A binder at this site faces a mixed surface of helices and loops, where apolar side chains lie among charges of both signs. It has to cover the former without stranding the latter. The target is a bacterial YbaK/aminoacyl-tRNA synthetase-associated domain-containing protein, and the binder is a nanobody.

Target sequence: MSDHPVFDVLCDLLTTSGARFRVLEHPAEGKSDVIAAIRGTRPEQGAKAMLCTFKDGGGSTALAVIPGHLKIDFRKVADAVGRRKATLAPPDVAATVTRCVMGAVPPFVFDGNVTLVVDPALVERNDEIAFNAGRLDRSVVLDSADYVRIARPLLADITRPEAADGDALAG

Starting nanobody: QVQLQESGGGLVQPGGSLRLSCAASGDISSLYSMGWYRQSPGKQRELVATIMSDGGTKHVYSVKGRFTISRENAKNAWYLQMNSLKPEDTGVYYCHAFLLRRSASWGQGTQVTVSS

Folding the sequences together gives this model.
């Protein structure tokens, strides 16, 4: 019996797909600005995954993935997937769909009812991406081209403009 | 090094049609997707439609049912058929290629103007 089925499935997928990746063990941490320092990676190479629901969708969802230092634009998410309104999924919906606790969701979908949409800045600006891999105490650092090849995301600009007023400098 | 050239823009009345073309030269063997983007006056550049190397397409909500992205395999050319044009569609349209393990490529843009 696996205690971490999402982590196991993800590692199996990456291995069998010939991906260039490594697994990092660390203390449990789900906050993207904190985990980058623990991993020794830049915040912008962190893949921040957020499950979205749609007002006009019959139960379909999207997993929106953005660089860890940027903020999601829900209007752009909805527009990119051909829907009217997107919001962050309620926590119970997110836990059910992703089978992960908050902060542990990897940027992969395993359910055909979930659309994977990724901001291209994540993979254009970084040779590797980093993310919590279905558990808060394990991260994966993965080659960006291998990520795109394996996950097959819809690439769309889904982030808010980088702020000049300091809200990107939280803390 | 991939180079992209757009053509087909112009002035058109509301309700009219245009067909944009994007021709690629260079090595596209690592191509993952081609996209059409537009930049409307006073706005940021935004996705309009994308086509993946496996043929899958996606159109943003505002153009769904009016615009169609397509590919002509024999010519390394991509098209955006734009029907039922509205003044809100006015902008500069860019072709964008995302390549695995290579820098992305952009065209120089083609102007589309929809006005009476």
């Amino acid at each position: 019996m696996s205690d971490h089925p999402v982590f196991d499935v993800l590692c199996d997928l990456l291995t069998t797909s010939g991906a260039r990746f490594r697994v990092l063990e660390h203390p449990a941490e789900g906050k993207s600005d904190v985990i980058a320092a623990i991993r020794g990676t830049r915040p912008e190479q962190g893949a921040k995954a957020m499950l979205c629901t749609f007002k006009d969708g019959g139960g379909s969802t999207a997993l929106a993935v953005i660089p860890g230092h940027l903020k999601i634009d829900f209007r752009k998410v909805a527009d990119a997937v051909g829907r009217r309104k997107a919001t962050l999924a309620p926590p119970d919906v997110a836990a059910t769909v992703t089978r992960c606790v908050m902060g542990a969701v990897p940027p992969f979908v395993f359910d055909g009812n979930v659309t994977l949409v990724v901001d291209p800045a994540l993979v254009e600006r970084n040779d590797e991406i980093a993310f919590n891999a279905g558990r808060l105490d394990r991260s994966v650092v993965l080659d960006s081209a291998d990520y795109v090849r394996i996950a097959r995301p819809l690439l769309a600009d889904i982030t808010r403009p980088e702020a000049a007023d300091g809200d990107a400098l939280a803390g | 090094q991939v180079q992209l050239q757009e053509s087909g823009g112009g002035l058109v009345q509301p309700g009219g049609s245009l067909r944009l073309s994007c021709a690629a030269s260079g090595d596209i063997s690592s191509l993952y997707s081609m996209g059409w983007y537009r930049q409307s006056p006073g706005k940021q550049r935004e996705l309009v439609a994308t086509i993946m190397s496996d043929g899958g397409t996606k159109h943003v909500y505002s153009v769904k049912g009016r615009f169609t992205i397509s590919r002509e395999n024999a010519k390394n050319a991509w098209y955006l058929q734009m029907n039922s044009l509205k003044p809100e569609d006015t902008g500069v349209y860019y072709c964008h290629a995302f390549l695995l393990r290579r820098s992305a490529s952009w065209g120089q843009g083609t102007q589309v103007t929809v006005s009476s």

All structures and outcomes are computed predictions, not measurements. Residues are numbered sequentially along each chain, not by an antibody scheme. Each round swaps nanobody residues in the working design, the best so far.

## Round 1: D54R

D54R replaces a CDR2 aspartate that forms a salt bridge with target R152. Where this swap is made, predicted affinity drops sharply. No reliable pose emerges, probably because an attractive charge pair becomes a repulsive one.

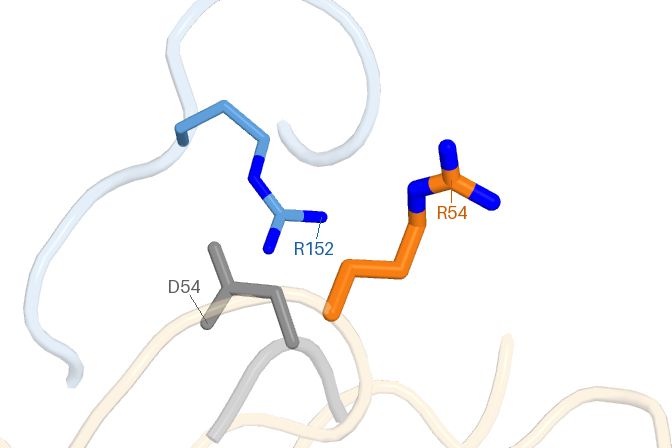
D54R overlaid on the earlier pose near target R152, with the old side chain gray, the new one orange and target residues blue. Each close-up shows one of several predicted models, with close polar atoms joined by dashes; the description keeps to bonds found in a majority of the models.

## Round 2: S53M

S53M lengthens a CDR2 residue that only grazes target R152. Next to the working design, the variant is predicted to bind far worse. Its placement is uncertain, and the loop may lack room for methionine.

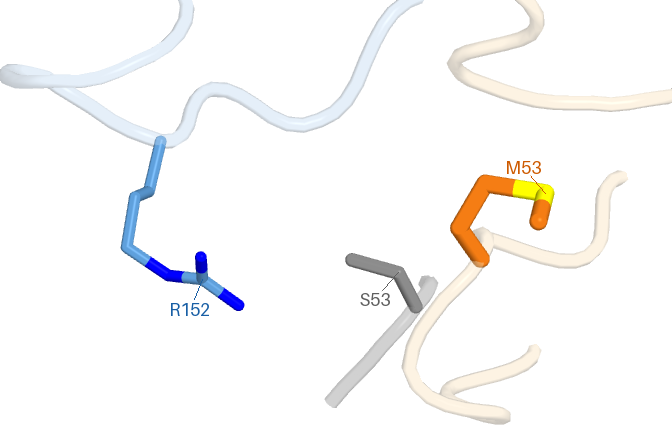
S53M beside target R152.

## Round 3: Y32V and S53K

S53K changes the same serine, while Y32V removes a CDR1 ring that rests on target V148, R152 and L155 and hydrogen-bonds to the P153 backbone. Together they greatly weaken predicted binding, leaving no dependable pose. Lost ring contacts or a lysine near R152 could each be responsible.

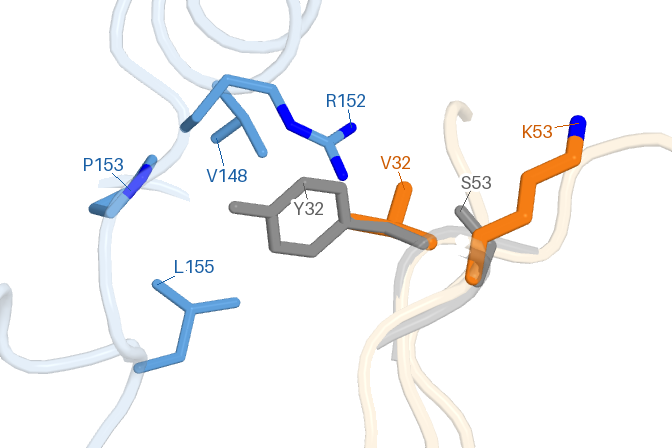
Y32V and S53K overlaid on the earlier pose, with target V148, R152, P153 and L155.

## Round 4: A104R

A104R replaces a CDR3 alanine lying against target E124. The predicted effect on binding is favorable, and the swap is kept. R104 covers target P120 and forms salt bridges with E124 and D157, the likely source of the gain. The pose shifts, bringing binder R102 onto target V123 and costing binder Y61 its hydrogen bonds with target D79.

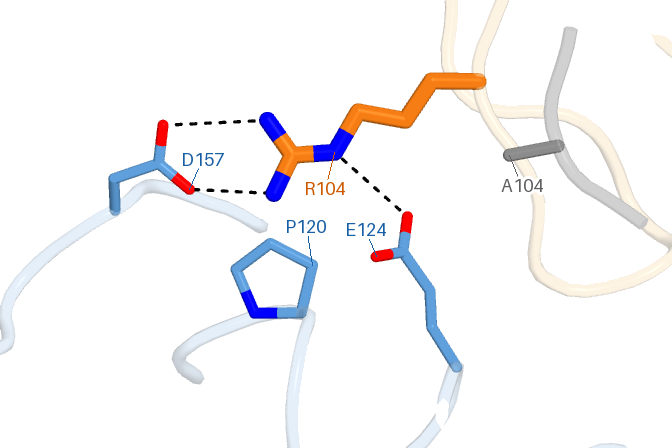
A104R with target P120, E124 and D157.

## Round 5: M52R

M52R changes a CDR2 methionine that brushes target R152 and P153. The variant shows poorer predicted binding and is set aside. The arginine makes equally little contact. Binder Y61 regains its bonds to target D79, but binder F98 leaves target P120 and binder R102 loses its hydrogen bond to target V123. The added charge seems to bring no benefit in this background.

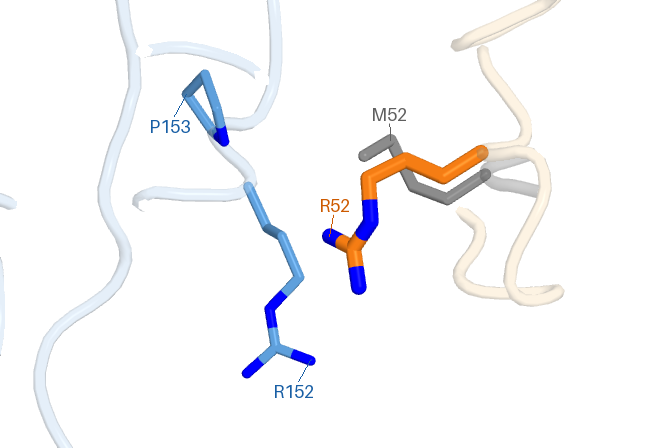
M52R with target R152 and P153.

## Round 6: F98L

F98L removes a CDR3 ring seated on target P120 and L155. With leucine here, modelled affinity falls steeply. The complex cannot be placed reliably, suggesting that a smaller apolar group does not fill this patch.

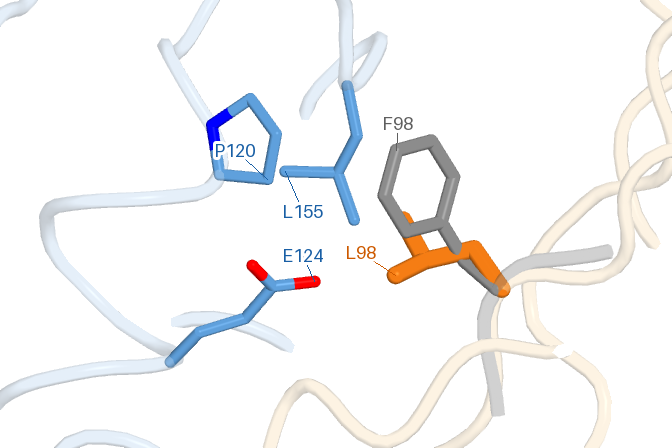
F98L overlaid on the earlier pose, with target P120, E124 and L155.

## Round 7: R104P

R104P replaces the arginine that contacts target P120 and pairs with E124 and D157. Relative to the working design, predicted binding is much weaker. Proline merely lies against E124, and the pose shifts. The lost salt bridges probably matter, and proline may also strain the CDR3 backbone.

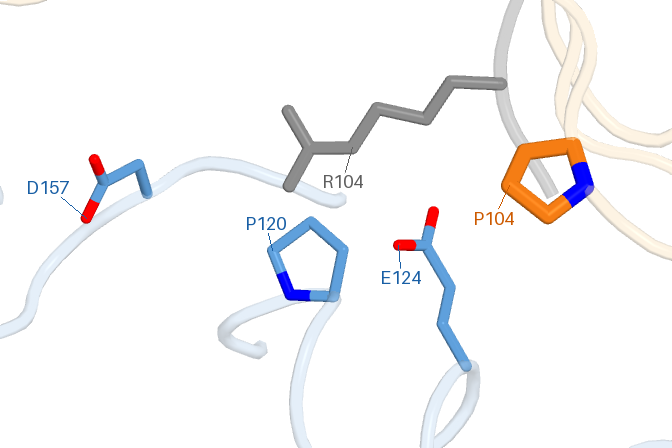
R104P with target P120, E124 and D157.

## Round 8: M52F

M52F puts a ring where methionine lightly touches target R152 and P153. This variant is expected to bind far worse. No credible pose is found; a rigid ring may fit badly where a flexible chain can adjust.

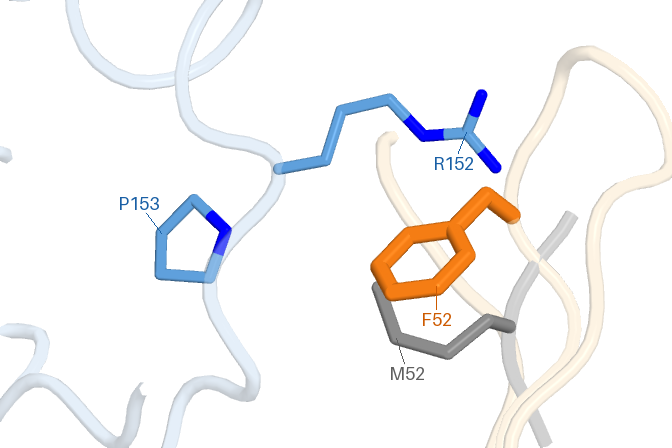
M52F with target R152 and P153.

## Round 9: F98N

F98N substitutes a small amide for the ring on target P120 and L155. Its computed effect on binding is strongly detrimental. As with leucine, no pose is well defined, consistent with a need for a broad apolar face.

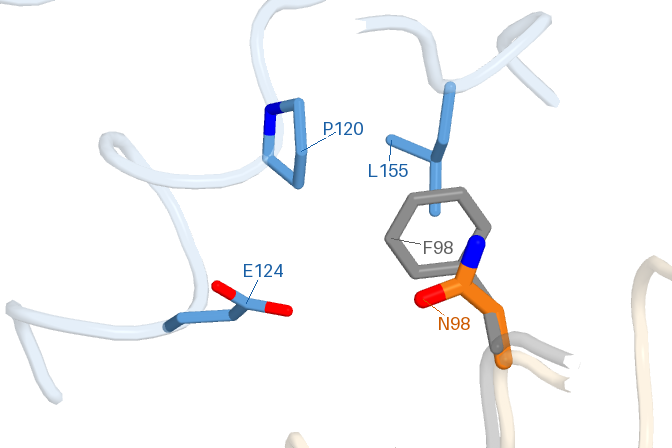
F98N overlaid on the earlier pose, with target P120, E124 and L155.

## Round 10: K58I

K58I replaces a CDR2 lysine that lies along target V81 and L154. The variant shows much poorer predicted binding and no trustworthy pose. Although those neighbors are apolar, a branched side chain without a polar tip appears to suit them poorly.

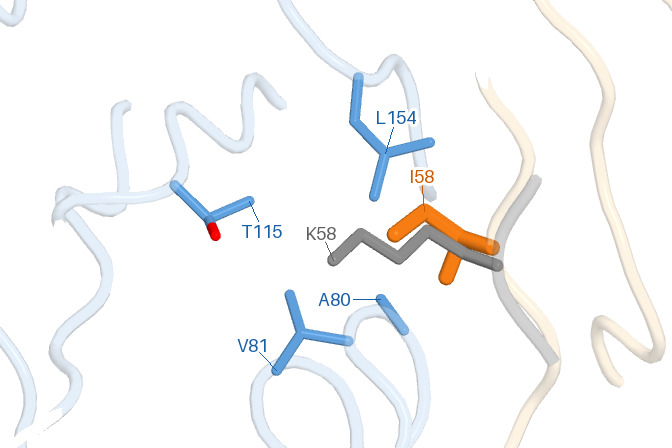
K58I with target A80, V81, T115 and L154.

## Round 11: S33D and K58N

S33D changes a CDR1 serine with no steady target contact, and K58N shortens the lysine on target V81 and L154. Where both are made, predicted affinity climbs, and both are carried forward. N58 hydrogen-bonds to the target A80 backbone and still contacts L154, while D33 grazes target L155. Binder Y61 recovers its bonds to target D79. The new hydrogen bonds plausibly help, but neither swap can be credited alone.

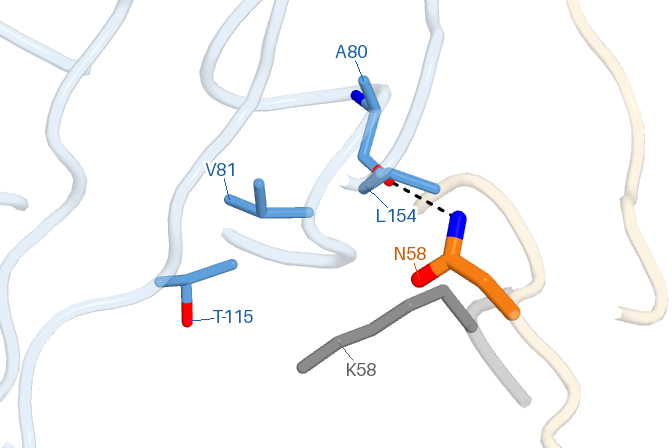
K58N with target A80, V81, T115 and L154.

## Round 12: L99F

L99F enlarges a CDR3 residue that makes no lasting contact with the target. Compared with the working design, the variant is predicted to bind better, so it takes over. F99 also stays clear of the target, and binder R104 loses its salt bridge with target D157. The contacts do not explain the gain.

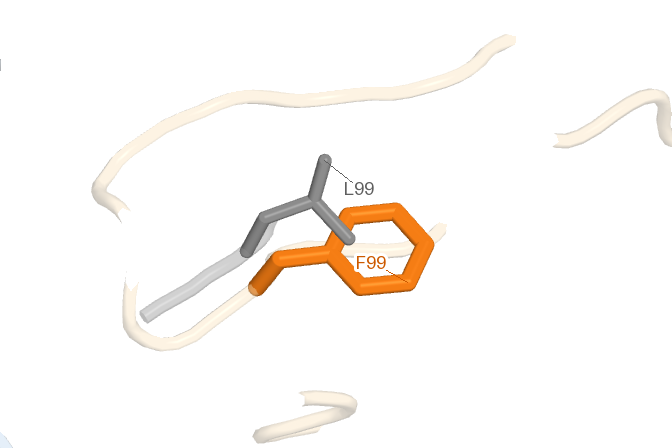
L99F, with no target residue close enough to be drawn.

## Round 13: M52R

M52R is tried again, with the methionine now resting against target R152. This time predicted binding improves, and the swap is retained. R52 sits near the like charge of R152, so its contacts offer no explanation. The nanobody has acquired D33, N58 and F99 since round 5, and the added acid might offset the charge, though this is untested.

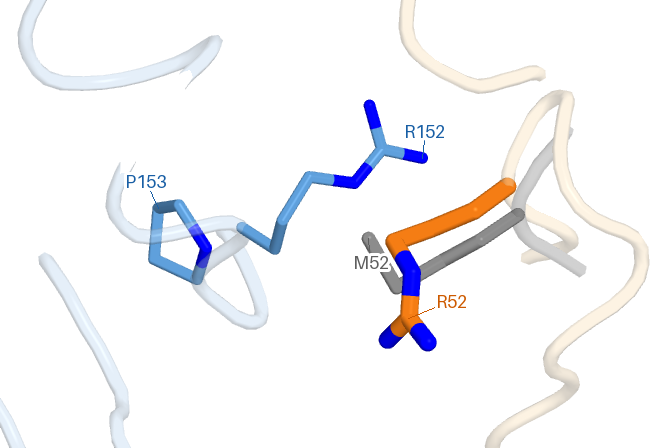
M52R with target R152 and P153.

## Round 14: G56V

G56V adds a side chain at a CDR2 position without steady target contact. The predicted effect on binding is about neutral, and the working design stays as it is. V56 likewise makes no steady contact, which may explain the tolerance. Binder R52 gains a hydrogen bond to the target R152 backbone, with no evident benefit.

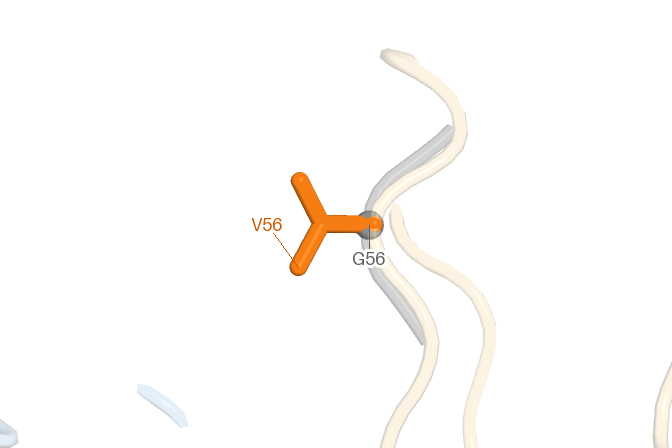
G56V, with no target residue near enough to be shown.

## Round 15: S53P and R104D

S53P replaces the serine at the edge of target R152, and R104D reverses the charge of the residue that covers target P120 and pairs with E124. The variant shows far poorer predicted binding and no reliable pose. An acid facing E124 should be repelled, but proline could also distort CDR2.

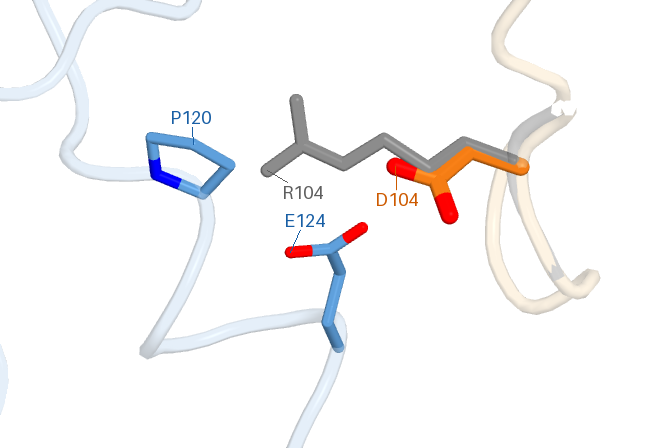
R104D overlaid on the earlier pose, with target P120 and E124.

## Round 16: N58H and F98Y

N58H changes the amide that bonds to the target A80 backbone and contacts L154. F98Y adds a hydroxyl to the ring now on target V123, E124 and L155. With both swaps, modelled affinity declines, and neither is kept. H58 preserves the hydrogen bond and adds packing on A80 and V81, whereas Y98 retains only L155. Despite some new contacts elsewhere, binder R101 loses its salt bridge with target D143. This suggests a disturbed CDR3, although the swaps cannot be separated.

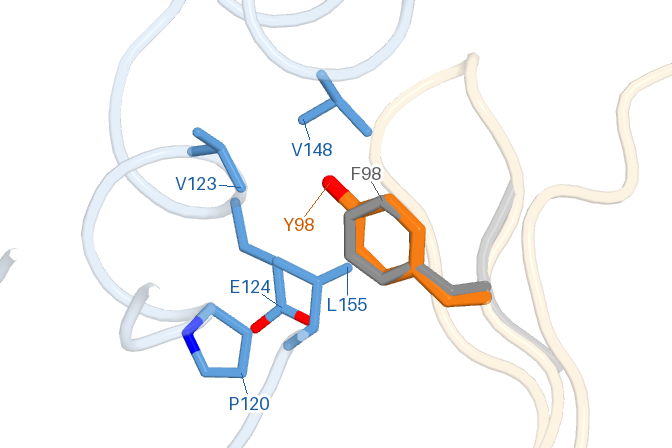
F98Y with target P120, V123, E124, V148 and L155.

## Round 17: L100R

L100R replaces a CDR3 leucine nestled against target A145 and V148. Next to the working design, the variant is predicted to bind much worse. Its pose is unresolved, probably because a charge lands on an apolar patch close to target R149 and R152.

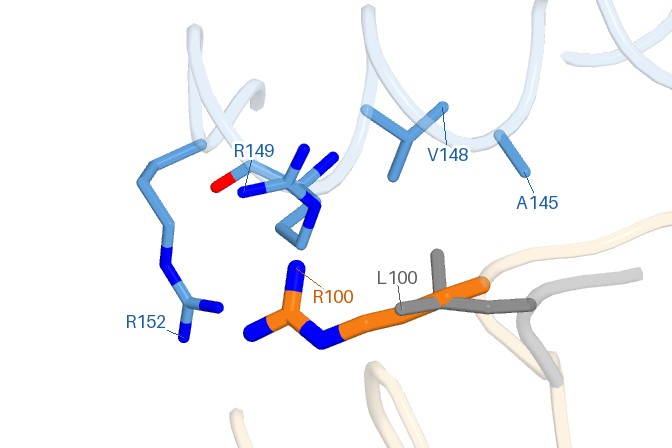
L100R overlaid on the earlier pose, with target A145, V148, R149 and R152.

## The resulting design

The best design comes from round 13 and carries S33D, M52R, K58N, L99F and A104R. It is predicted to bind far better than the starting nanobody, with a confidently modelled interface.

Final nanobody: QVQLQESGGGLVQPGGSLRLSCAASGDISSLYDMGWYRQSPGKQRELVATIRSDGGTNHVYSVKGRFTISRENAKNAWYLQMNSLKPEDTGVYYCHAFFLRRSRSWGQGTQVTVSS

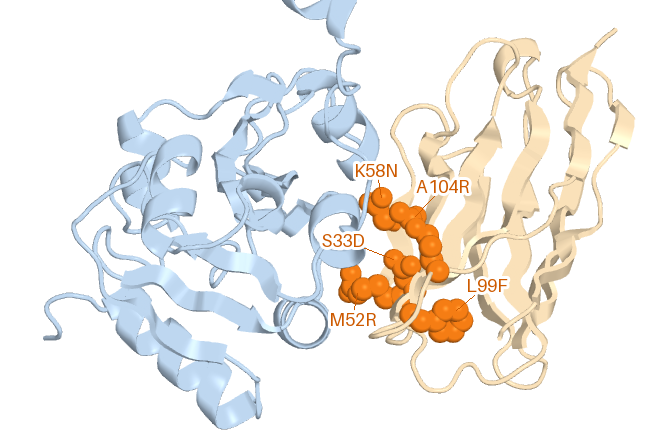
The whole final complex, with the target pale blue, the binder pale orange and side chains that differ from the start as orange spheres.

## What the target wants

The predictions favor apolar cover at the center of the site: binder F98 on target V123 and L155, and binder L100 on target A145 and V148. Binder Y32 adds a ring over target V148, R152 and L155, though it is never varied alone.

Around this core they favor matched charges, with binder D54 against target R152 and binder R104 against target E124. A polar residue at binder position 58 appears to suit the target A80 backbone. Binder R101, paired with target D143 and D146, and framework Y61, bonded to target D79, also carry the modelled interface but are untested.

The predictions argue against a positive charge at binder position 54 or 100, a smaller side chain at 98, isoleucine at 58, phenylalanine at 52 and proline at 104. Every variant that replaces binder S53 also fares badly. Arginine at 52 is favored in only one of two backgrounds, so it is best judged together with the rest of the sequence.